# Editing a nanobody against a Pseudomonas HigA antidote protein

The starting design is a nanobody that sets its CDR2, CDR3 and nearby framework against a HigA-family addiction module antidote protein from Pseudomonas. Nothing here is measured: every structure and outcome is a computed prediction.

Target: MKTNGMRPVHPGEVLHEEFLLELGITPTTLARALKVSVPTVNDIIRERRDVSADMAIRLARYFGTSADFWMNLQSACALATAYAANGEQIVHEVEPLAGRG

Starting design: QVQLVETGGGLVQPGGSLRLSCAASGFTVSFSLMGWARQVPGKGLEWVSRIYRSASEDYQDSVKGRFTISRDNAKSTVYLQMNSLKPEDTAVYYCAKFLLGTDGLQFLWGQGTQVTVSS

The two are predicted to dock like this:
Amino acid sequence: MKTNGMRPVHPGEVLHEEFLLELGITPTTLARALKVSVPTVNDIIRERRDVSADMAIRLARYFGTSADFWMNLQSACALATAYAANGEQIVHEVEPLAGRG
Amino acid sequence: QVQLVETGGGLVQPGGSLRLSCAASGFTVSFSLMGWARQVPGKGLEWVSRIYRSASEDYQDSVKGRFTISRDNAKSTVYLQMNSLKPEDTAVYYCAKFLLGTDGLQFLWGQGTQVTVSS
Repeated sequence: MKTNGMRPVHPGEVLHEEFLLELGITPTTLARALKVSVPTVNDIIRERRDVSADMAIRLARYFGTSADFWMNLQSACALATAYAANGEQIVHEVEPLAGRG
Repeated sequence: QVQLVETGGGLVQPGGSLRLSCAASGFTVSFSLMGWARQVPGKGLEWVSRIYRSASEDYQDSVKGRFTISRDNAKSTVYLQMNSLKPEDTAVYYCAKFLLGTDGLQFLWGQGTQVTVSS
């Protein structure tokens, strides 16, 4: 499902809204548990920092998800954002190989 | 088993209002992200509105100021108040609930309710 002016769901929103608030865990407590800085956690929640593969592994270990859960969220968000920003320009600039369009 | 049932659709004149309801039953999932999507004739499925666990709301541009999503946790029901309806709002409206999938976000979908805006 493509965006239509409605921004993509960011992994930070999922982390904050569906994990931390649900479980009553503060960002400070999470940072300590994950052995990362508090700014790293806060920047993800505020959608200023991507979830890296390293972070995805830490989150998966802590919450009992797969690491792929977090990576797929990040990937979907990145693609939706890129399509919204540059999709028309890219389609205009790049021709499909041998009519594969 | 979790089920979502939409009600409240119907035929309405341009400028009119409808209130859609989404009743959840068998609701045992802890995640609260819910929303409304619509299938517009000749187009794909598009998101209309979302409501998060914190009650934060998102809307697509074409419905901002006209539609309001809300939730009554005691009744396990999500609402979509649709005001100032236009013919282009004609669609089947689906309620959705966030599910934790192996590959990322997945949604449980209801069966939909038809909204037709016509003079």

Residues are numbered sequentially along each chain, without an antibody numbering scheme. In CDR2, Tyr52, Arg53 and Ser54 face an acidic helical stretch bearing target Glu13, Glu17 and Glu22. In CDR3, Leu100 and Leu105 rest on hydrophobic side chains, while framework residues meet the target's N-terminal loop. Each mutant is made from the best design so far, called the reference, and compared with it.

## Asp103Asn

Problem: Would we regret ordering Asp103Asn?

Solution: Not really; predicted binding is about unchanged. Either residue at this CDR3 position makes a backbone hydrogen bond to target Asn72, so the charge seems dispensable. Binder Phe98 loses its contact with target Glu18, and the reference stays.

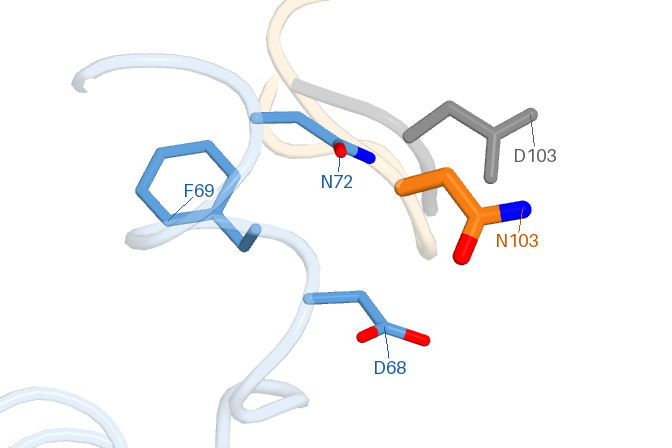
Asp103Asn near target Asp68, Phe69 and Asn72, with the old side chain gray, the new one orange and target residues blue. These views use one predicted model apiece and draw its polar contacts as dashes; some don't hold up in repeat predictions, and the text doesn't count them.

## Ser54Leu

Problem: Does the Ser54Leu mutant lose affinity for the target?

Solution: Yes, predicted affinity drops. Ser54 in CDR2 hydrogen-bonds to target Glu17 through both backbone and side chain, whereas the mutant cannot be placed reliably. Losing a hydroxyl beside that carboxylate is a likely cost.

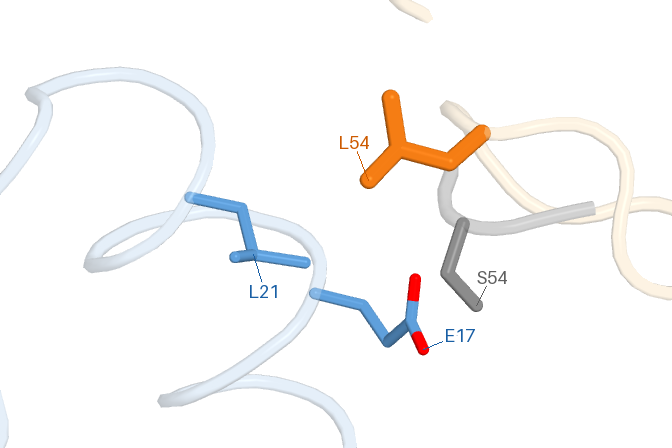
Ser54Leu beside target Glu17 and Leu21.

## Leu105Trp

Problem: Can the Leu105Trp mutant out-bind the reference?

Solution: No, it is predicted to fall short. Leu105 in CDR3 nestles against target Val9, Val14 and Leu73. With tryptophan, no dependable binding geometry emerges; its rings may be too large for this patch.

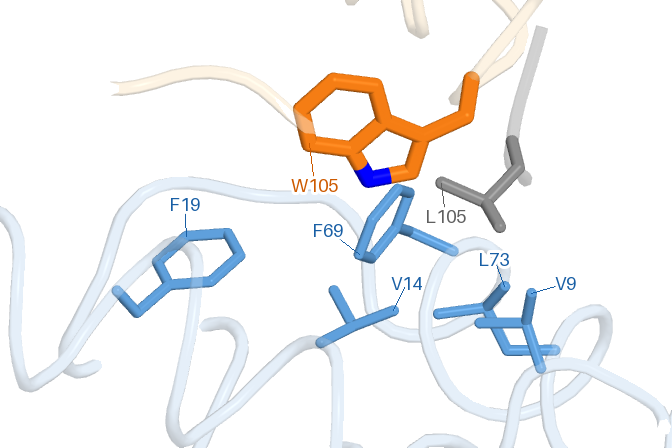
Leu105Trp laid onto the reference's pose, with target Val9, Val14, Phe19, Phe69 and Leu73.

## Asp103Arg

Problem: Is the Asp103Arg mutant going to bind worse?

Solution: Yes, worse in the prediction. Asp103 has a backbone hydrogen bond to target Asn72, but the mutant's placement is uncertain. Since neutral asparagine is tolerated, arginine's length or positive charge is the likelier trouble.

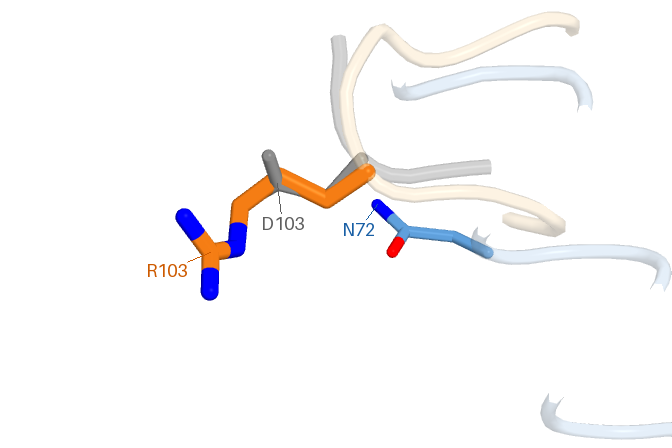
Asp103Arg beside target Asn72.

## Asp103Lys

Problem: As far as binding goes, is Asp103Lys an order we would regret?

Solution: Probably; predicted binding gets worse. The complex is too uncertain to show whether the bond to target Asn72 survives. Lysine and arginine together suggest that long, positive side chains suit this spot poorly.

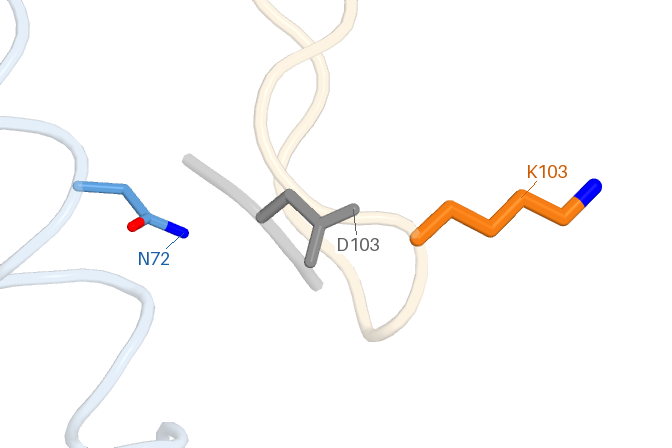
Asp103Lys laid onto the reference's pose, beside target Asn72.

## Arg50Glu

Problem: Does Arg50Glu cost affinity?

Solution: Yes, the predicted loss is large. Arg50 in CDR2 lies against target Met6 and Val9 and hydrogen-bonds to the backbone of target Arg7. The mutant finds no convincing fit. Glutamate's shorter side chain cannot donate that bond, and the target's acidic surface may repel it.

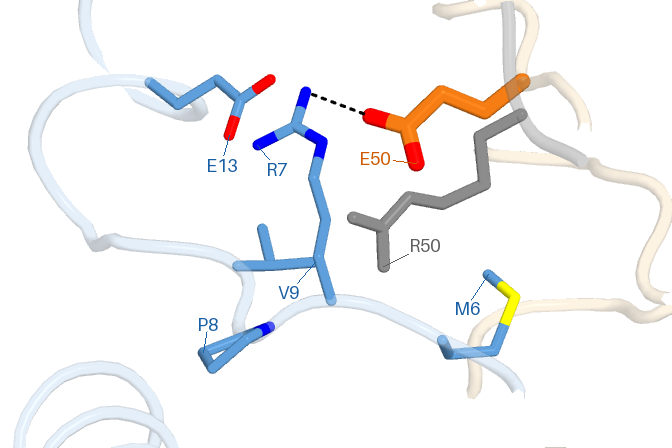
Arg50Glu with target Met6, Arg7, Pro8, Val9 and Glu13.

## Phe31Lys

Problem: Can Phe31Lys bind more tightly than the reference?

Solution: Yes, it is predicted to, and this mutant becomes the reference. Neither residue at this CDR1 position holds a steady target contact. Elsewhere, binder Arg53 gains a salt bridge to target Glu18 and binder Asp58 gains one to target Arg7, although binder Arg50 now sits near that same positive residue. Lysine may complement the acidic target from a distance, but no contact of its own explains the gain.

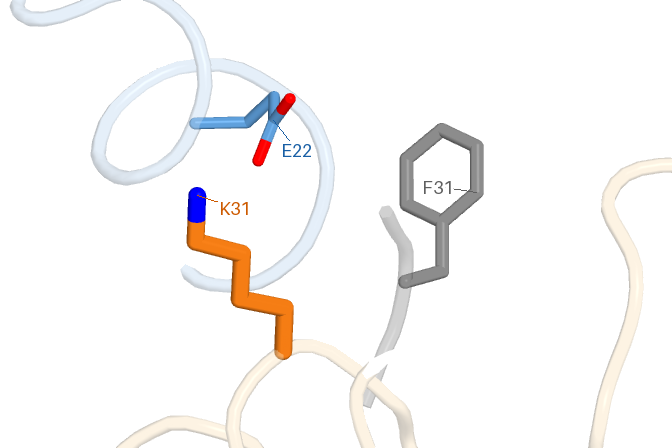
Phe31Lys with target Glu22, the old binder laid onto the new pose.

## Ser54Glu

Problem: Will the Ser54Glu mutant bind the target worse?

Solution: Yes, far worse by prediction. Serine's hydrogen bonds to target Glu17 give way to an unreliable arrangement. Like leucine, glutamate removes the small hydroxyl, and it probably adds repulsion between carboxylates.

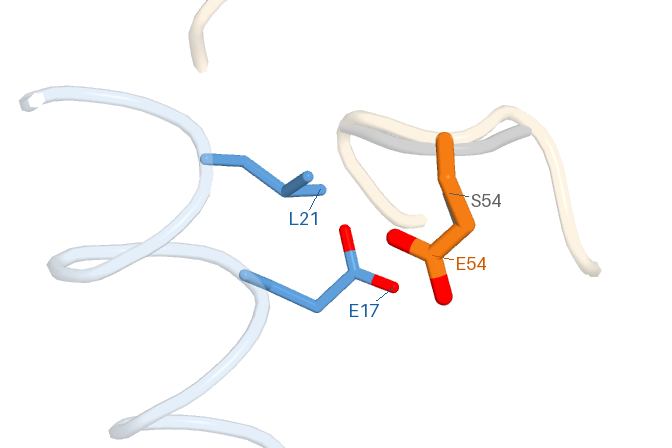
Ser54Glu laid onto the reference's pose, with target Glu17 and Leu21.

## Leu105Ile

Problem: Would ordering Leu105Ile be cause for regret?

Solution: Not really; computed binding is much the same, so the reference stays. Leu105 here touches target Val9 and Leu73, whereas isoleucine touches target Phe69 and Leu73, and binder Phe98 picks up target Val14. A hydrophobic residue of equal size apparently trades one contact for another.

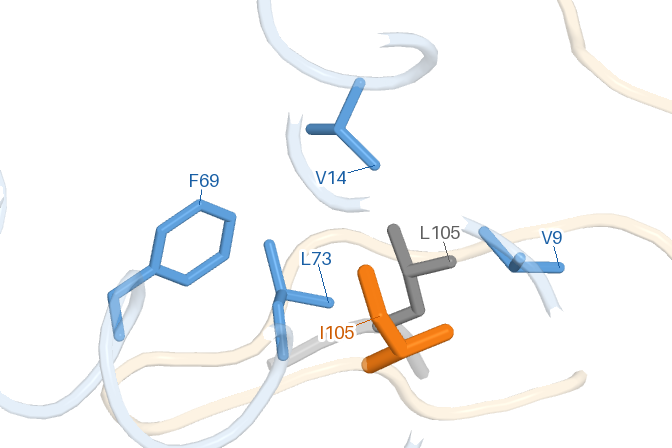
Leu105Ile among target Val9, Val14, Phe69 and Leu73.

## Tyr59Ser

Problem: Does the Tyr59Ser mutant give up affinity?

Solution: Yes, modelled affinity falls. Tyr59 in CDR2 only grazes target Met6, yet the mutant has no trustworthy placement. So light a contact hardly explains the loss; perhaps hydrophobic bulk here supports the nanobody's own structure.

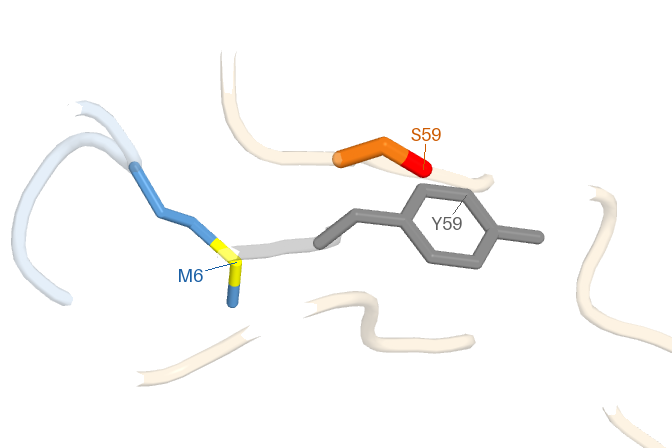
Tyr59Ser beside target Met6.

## Gly101Lys

Problem: Can the Gly101Lys mutant beat the reference at binding?

Solution: No, it is predicted to fall far short. Gly101 in CDR3 just brushes target Phe69, and where the mutant sits is unclear. The loop may need glycine's small size or backbone freedom.

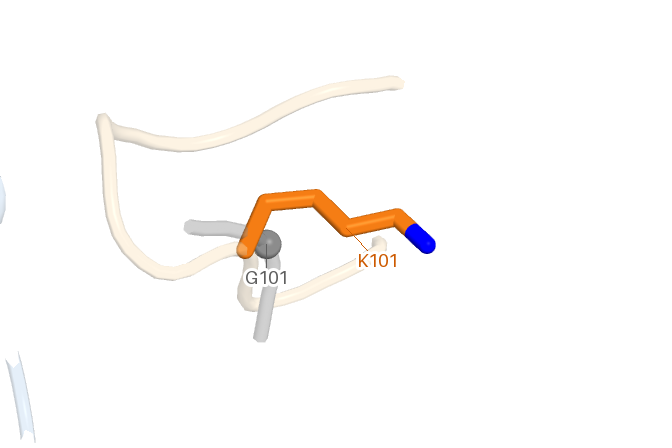
Gly101Lys, with no target residue close enough to be drawn.

## Gly104Asp

Problem: Is Gly104Asp going to weaken binding?

Solution: Yes, weaker binding is expected. Gly104, also in CDR3, makes only glancing contact with target Phe69, and the mutant's contacts cannot be read with confidence. An added side chain may disturb the loop's shape.

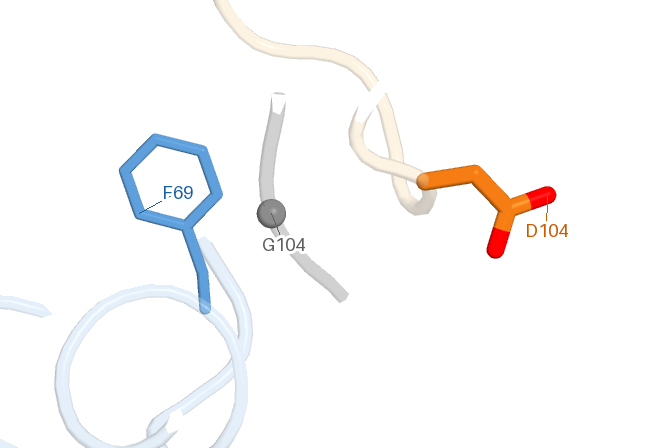
Gly104Asp laid onto the reference's pose, near target Phe69.

## Leu105Trp on the Phe31Lys background

Problem: With binder Lys31 in place, would we regret ordering Leu105Trp?

Solution: Probably; predicted binding gets far worse. Leucine rests on target Val9 and Leu73, while tryptophan again leaves the complex ill defined. Given that isoleucine is tolerated, excess bulk is the likely cause.

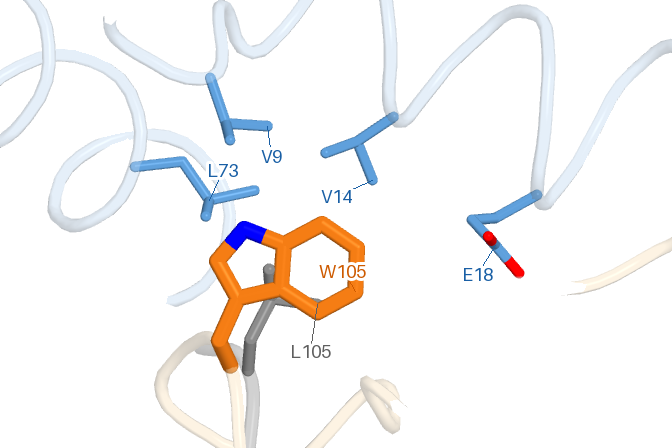
Leu105Trp with target Val9, Val14, Glu18 and Leu73.

## Gly104Leu

Problem: Does the Gly104Leu mutant lose affinity?

Solution: Yes, a loss is predicted. Glycine skims target Phe69; leucine skims target Asn72 instead, and the nanobody shifts. Binder Arg53 gains a backbone hydrogen bond to target Glu18, and binder Phe98 meets target Val14 and Phe69.

In exchange, binder Ser54 loses its backbone bond to target Glu17, binder Asp58 its salt bridge to target Arg7, and binder Leu100 its contact with target Glu18. Both a charged and a hydrophobic replacement fare worse, suggesting that glycine itself matters.

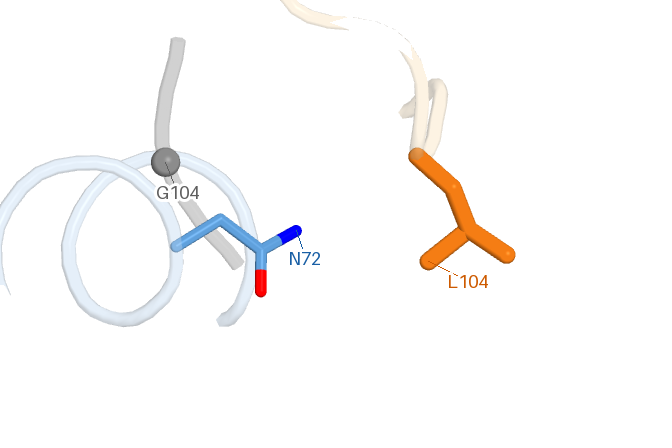
Gly104Leu near target Asn72, the old binder laid onto the new pose.

## Phe98Arg

Problem: Can the Phe98Arg mutant out-bind the reference?

Solution: Yes, by a large predicted margin, and it becomes the reference. Phe98 in CDR3 scarcely reaches target Val9. Arginine forms salt bridges with target Glu13 and Glu18 and lies along the latter, so its reach and charge plausibly turn an underused position into an anchor.

Elsewhere, binder Arg53 gains contact with target Leu21. Binder Arg50 sheds its closeness to positive target Arg7 and its contact with target Val9, while binder Tyr52 loses its hydrogen bond to target Glu13.

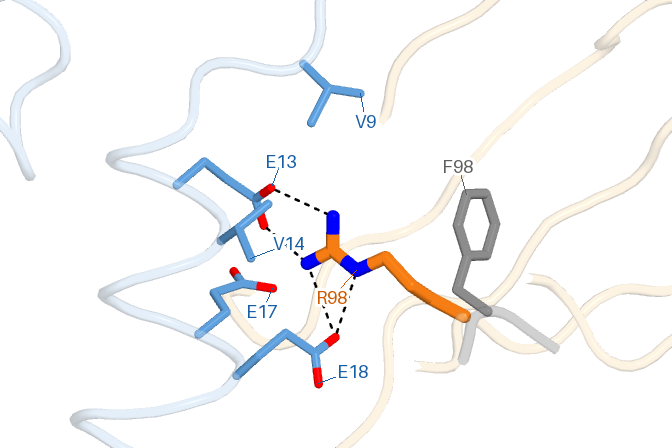
Phe98Arg with target Val9, Glu13, Val14, Glu17 and Glu18.

## Tyr59Val

Problem: Is the Tyr59Val mutant going to bind worse?

Solution: No, it is predicted to bind about equally, and the reference stays. Tyrosine lightly touches target Gly5 and Met6; valine brushes only the latter. Valine may supply hydrophobic support that serine cannot, though the two edits are made on different references.

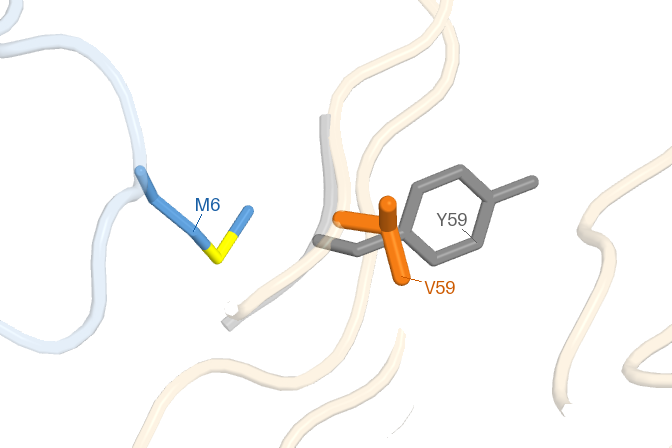
Tyr59Val beside target Met6.

## Asp58Tyr

Problem: Is Asp58Tyr something we would regret ordering?

Solution: Probably; computed binding worsens. Asp58 in CDR2 rests against target Met6. Tyrosine instead lies against target Arg7 and hydrogen-bonds to it, while binder Gln60 loses its contact with target Met6. The new bond may not repay the loosened hold on that methionine.

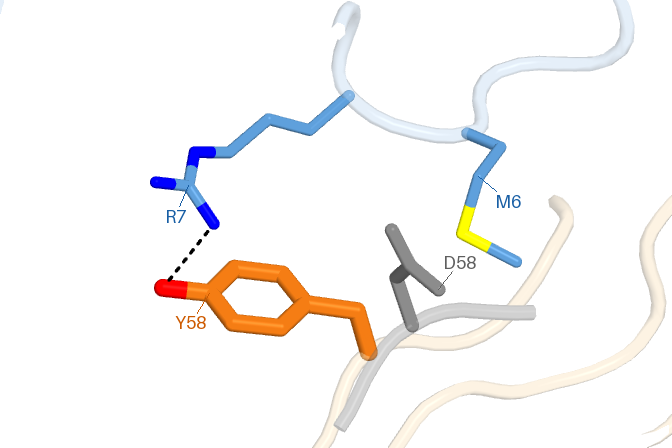
Asp58Tyr with target Met6 and Arg7.

## Asp103Asn on the Phe31Lys+Phe98Arg background

Problem: Does Asp103Asn cost this reference any affinity?

Solution: No, predicted affinity is about preserved, and the reference stays. Both residues hydrogen-bond to target Ser66 and, through the backbone, to target Asn72. Asparagine removes a like-charge pairing with target Asp68 without evident benefit, suggesting that this repulsion is minor.

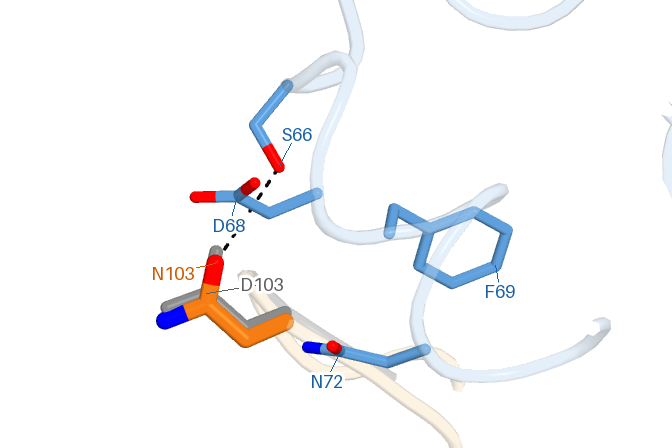
Asp103Asn with target Ser66, Asp68, Phe69 and Asn72.

## The final design

The best design carries Phe31Lys+Phe98Arg. It is predicted to bind far better than the start, with moderate confidence in the modelled interface.

Final sequence: QVQLVETGGGLVQPGGSLRLSCAASGFTVSKSLMGWARQVPGKGLEWVSRIYRSASEDYQDSVKGRFTISRDNAKSTVYLQMNSLKPEDTAVYYCAKRLLGTDGLQFLWGQGTQVTVSS

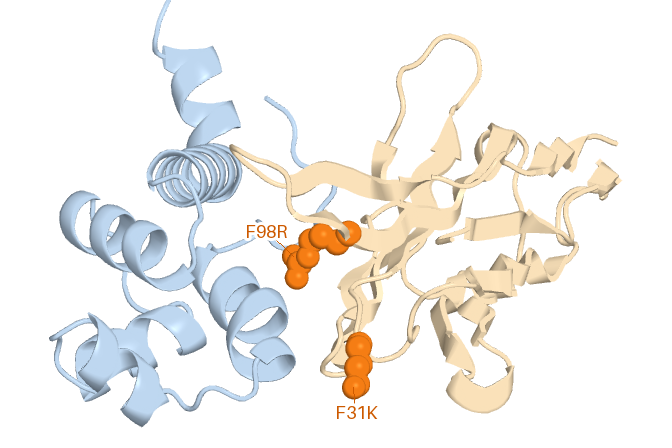
The whole final complex, target pale blue and binder pale orange, with the side chains of Phe31Lys+Phe98Arg as orange spheres.

## What this target wants from a binder

The predictions favor positive side chains facing the target's acidic helix: binder Arg98 pairs with target Glu13 and Glu18, and binder Arg53 with target Glu22. Binder Lys31 also helps, apparently indirectly. Hydrogen-bond donors are favored at binder Ser54, facing target Glu17, and binder Arg50, facing the backbone of target Arg7.

Hydrophobic contacts complete the modelled interface. Binder Leu100 covers target Phe19 and Phe69, binder position 105 suits leucine or isoleucine, and binder Trp47, Arg50, Asp58 and Gln60 gather around target Met6.

Elsewhere on the binder, the predictions favor glycine at 101 and 104, aspartate or asparagine at 103, and tyrosine or valine at 59. They disfavor glutamate at 50 or 54, leucine at 54, tyrosine at 58, serine at 59 and tryptophan at 105. Positive charge must be well placed: lysine at 101, or lysine or arginine at 103, weakens predicted binding.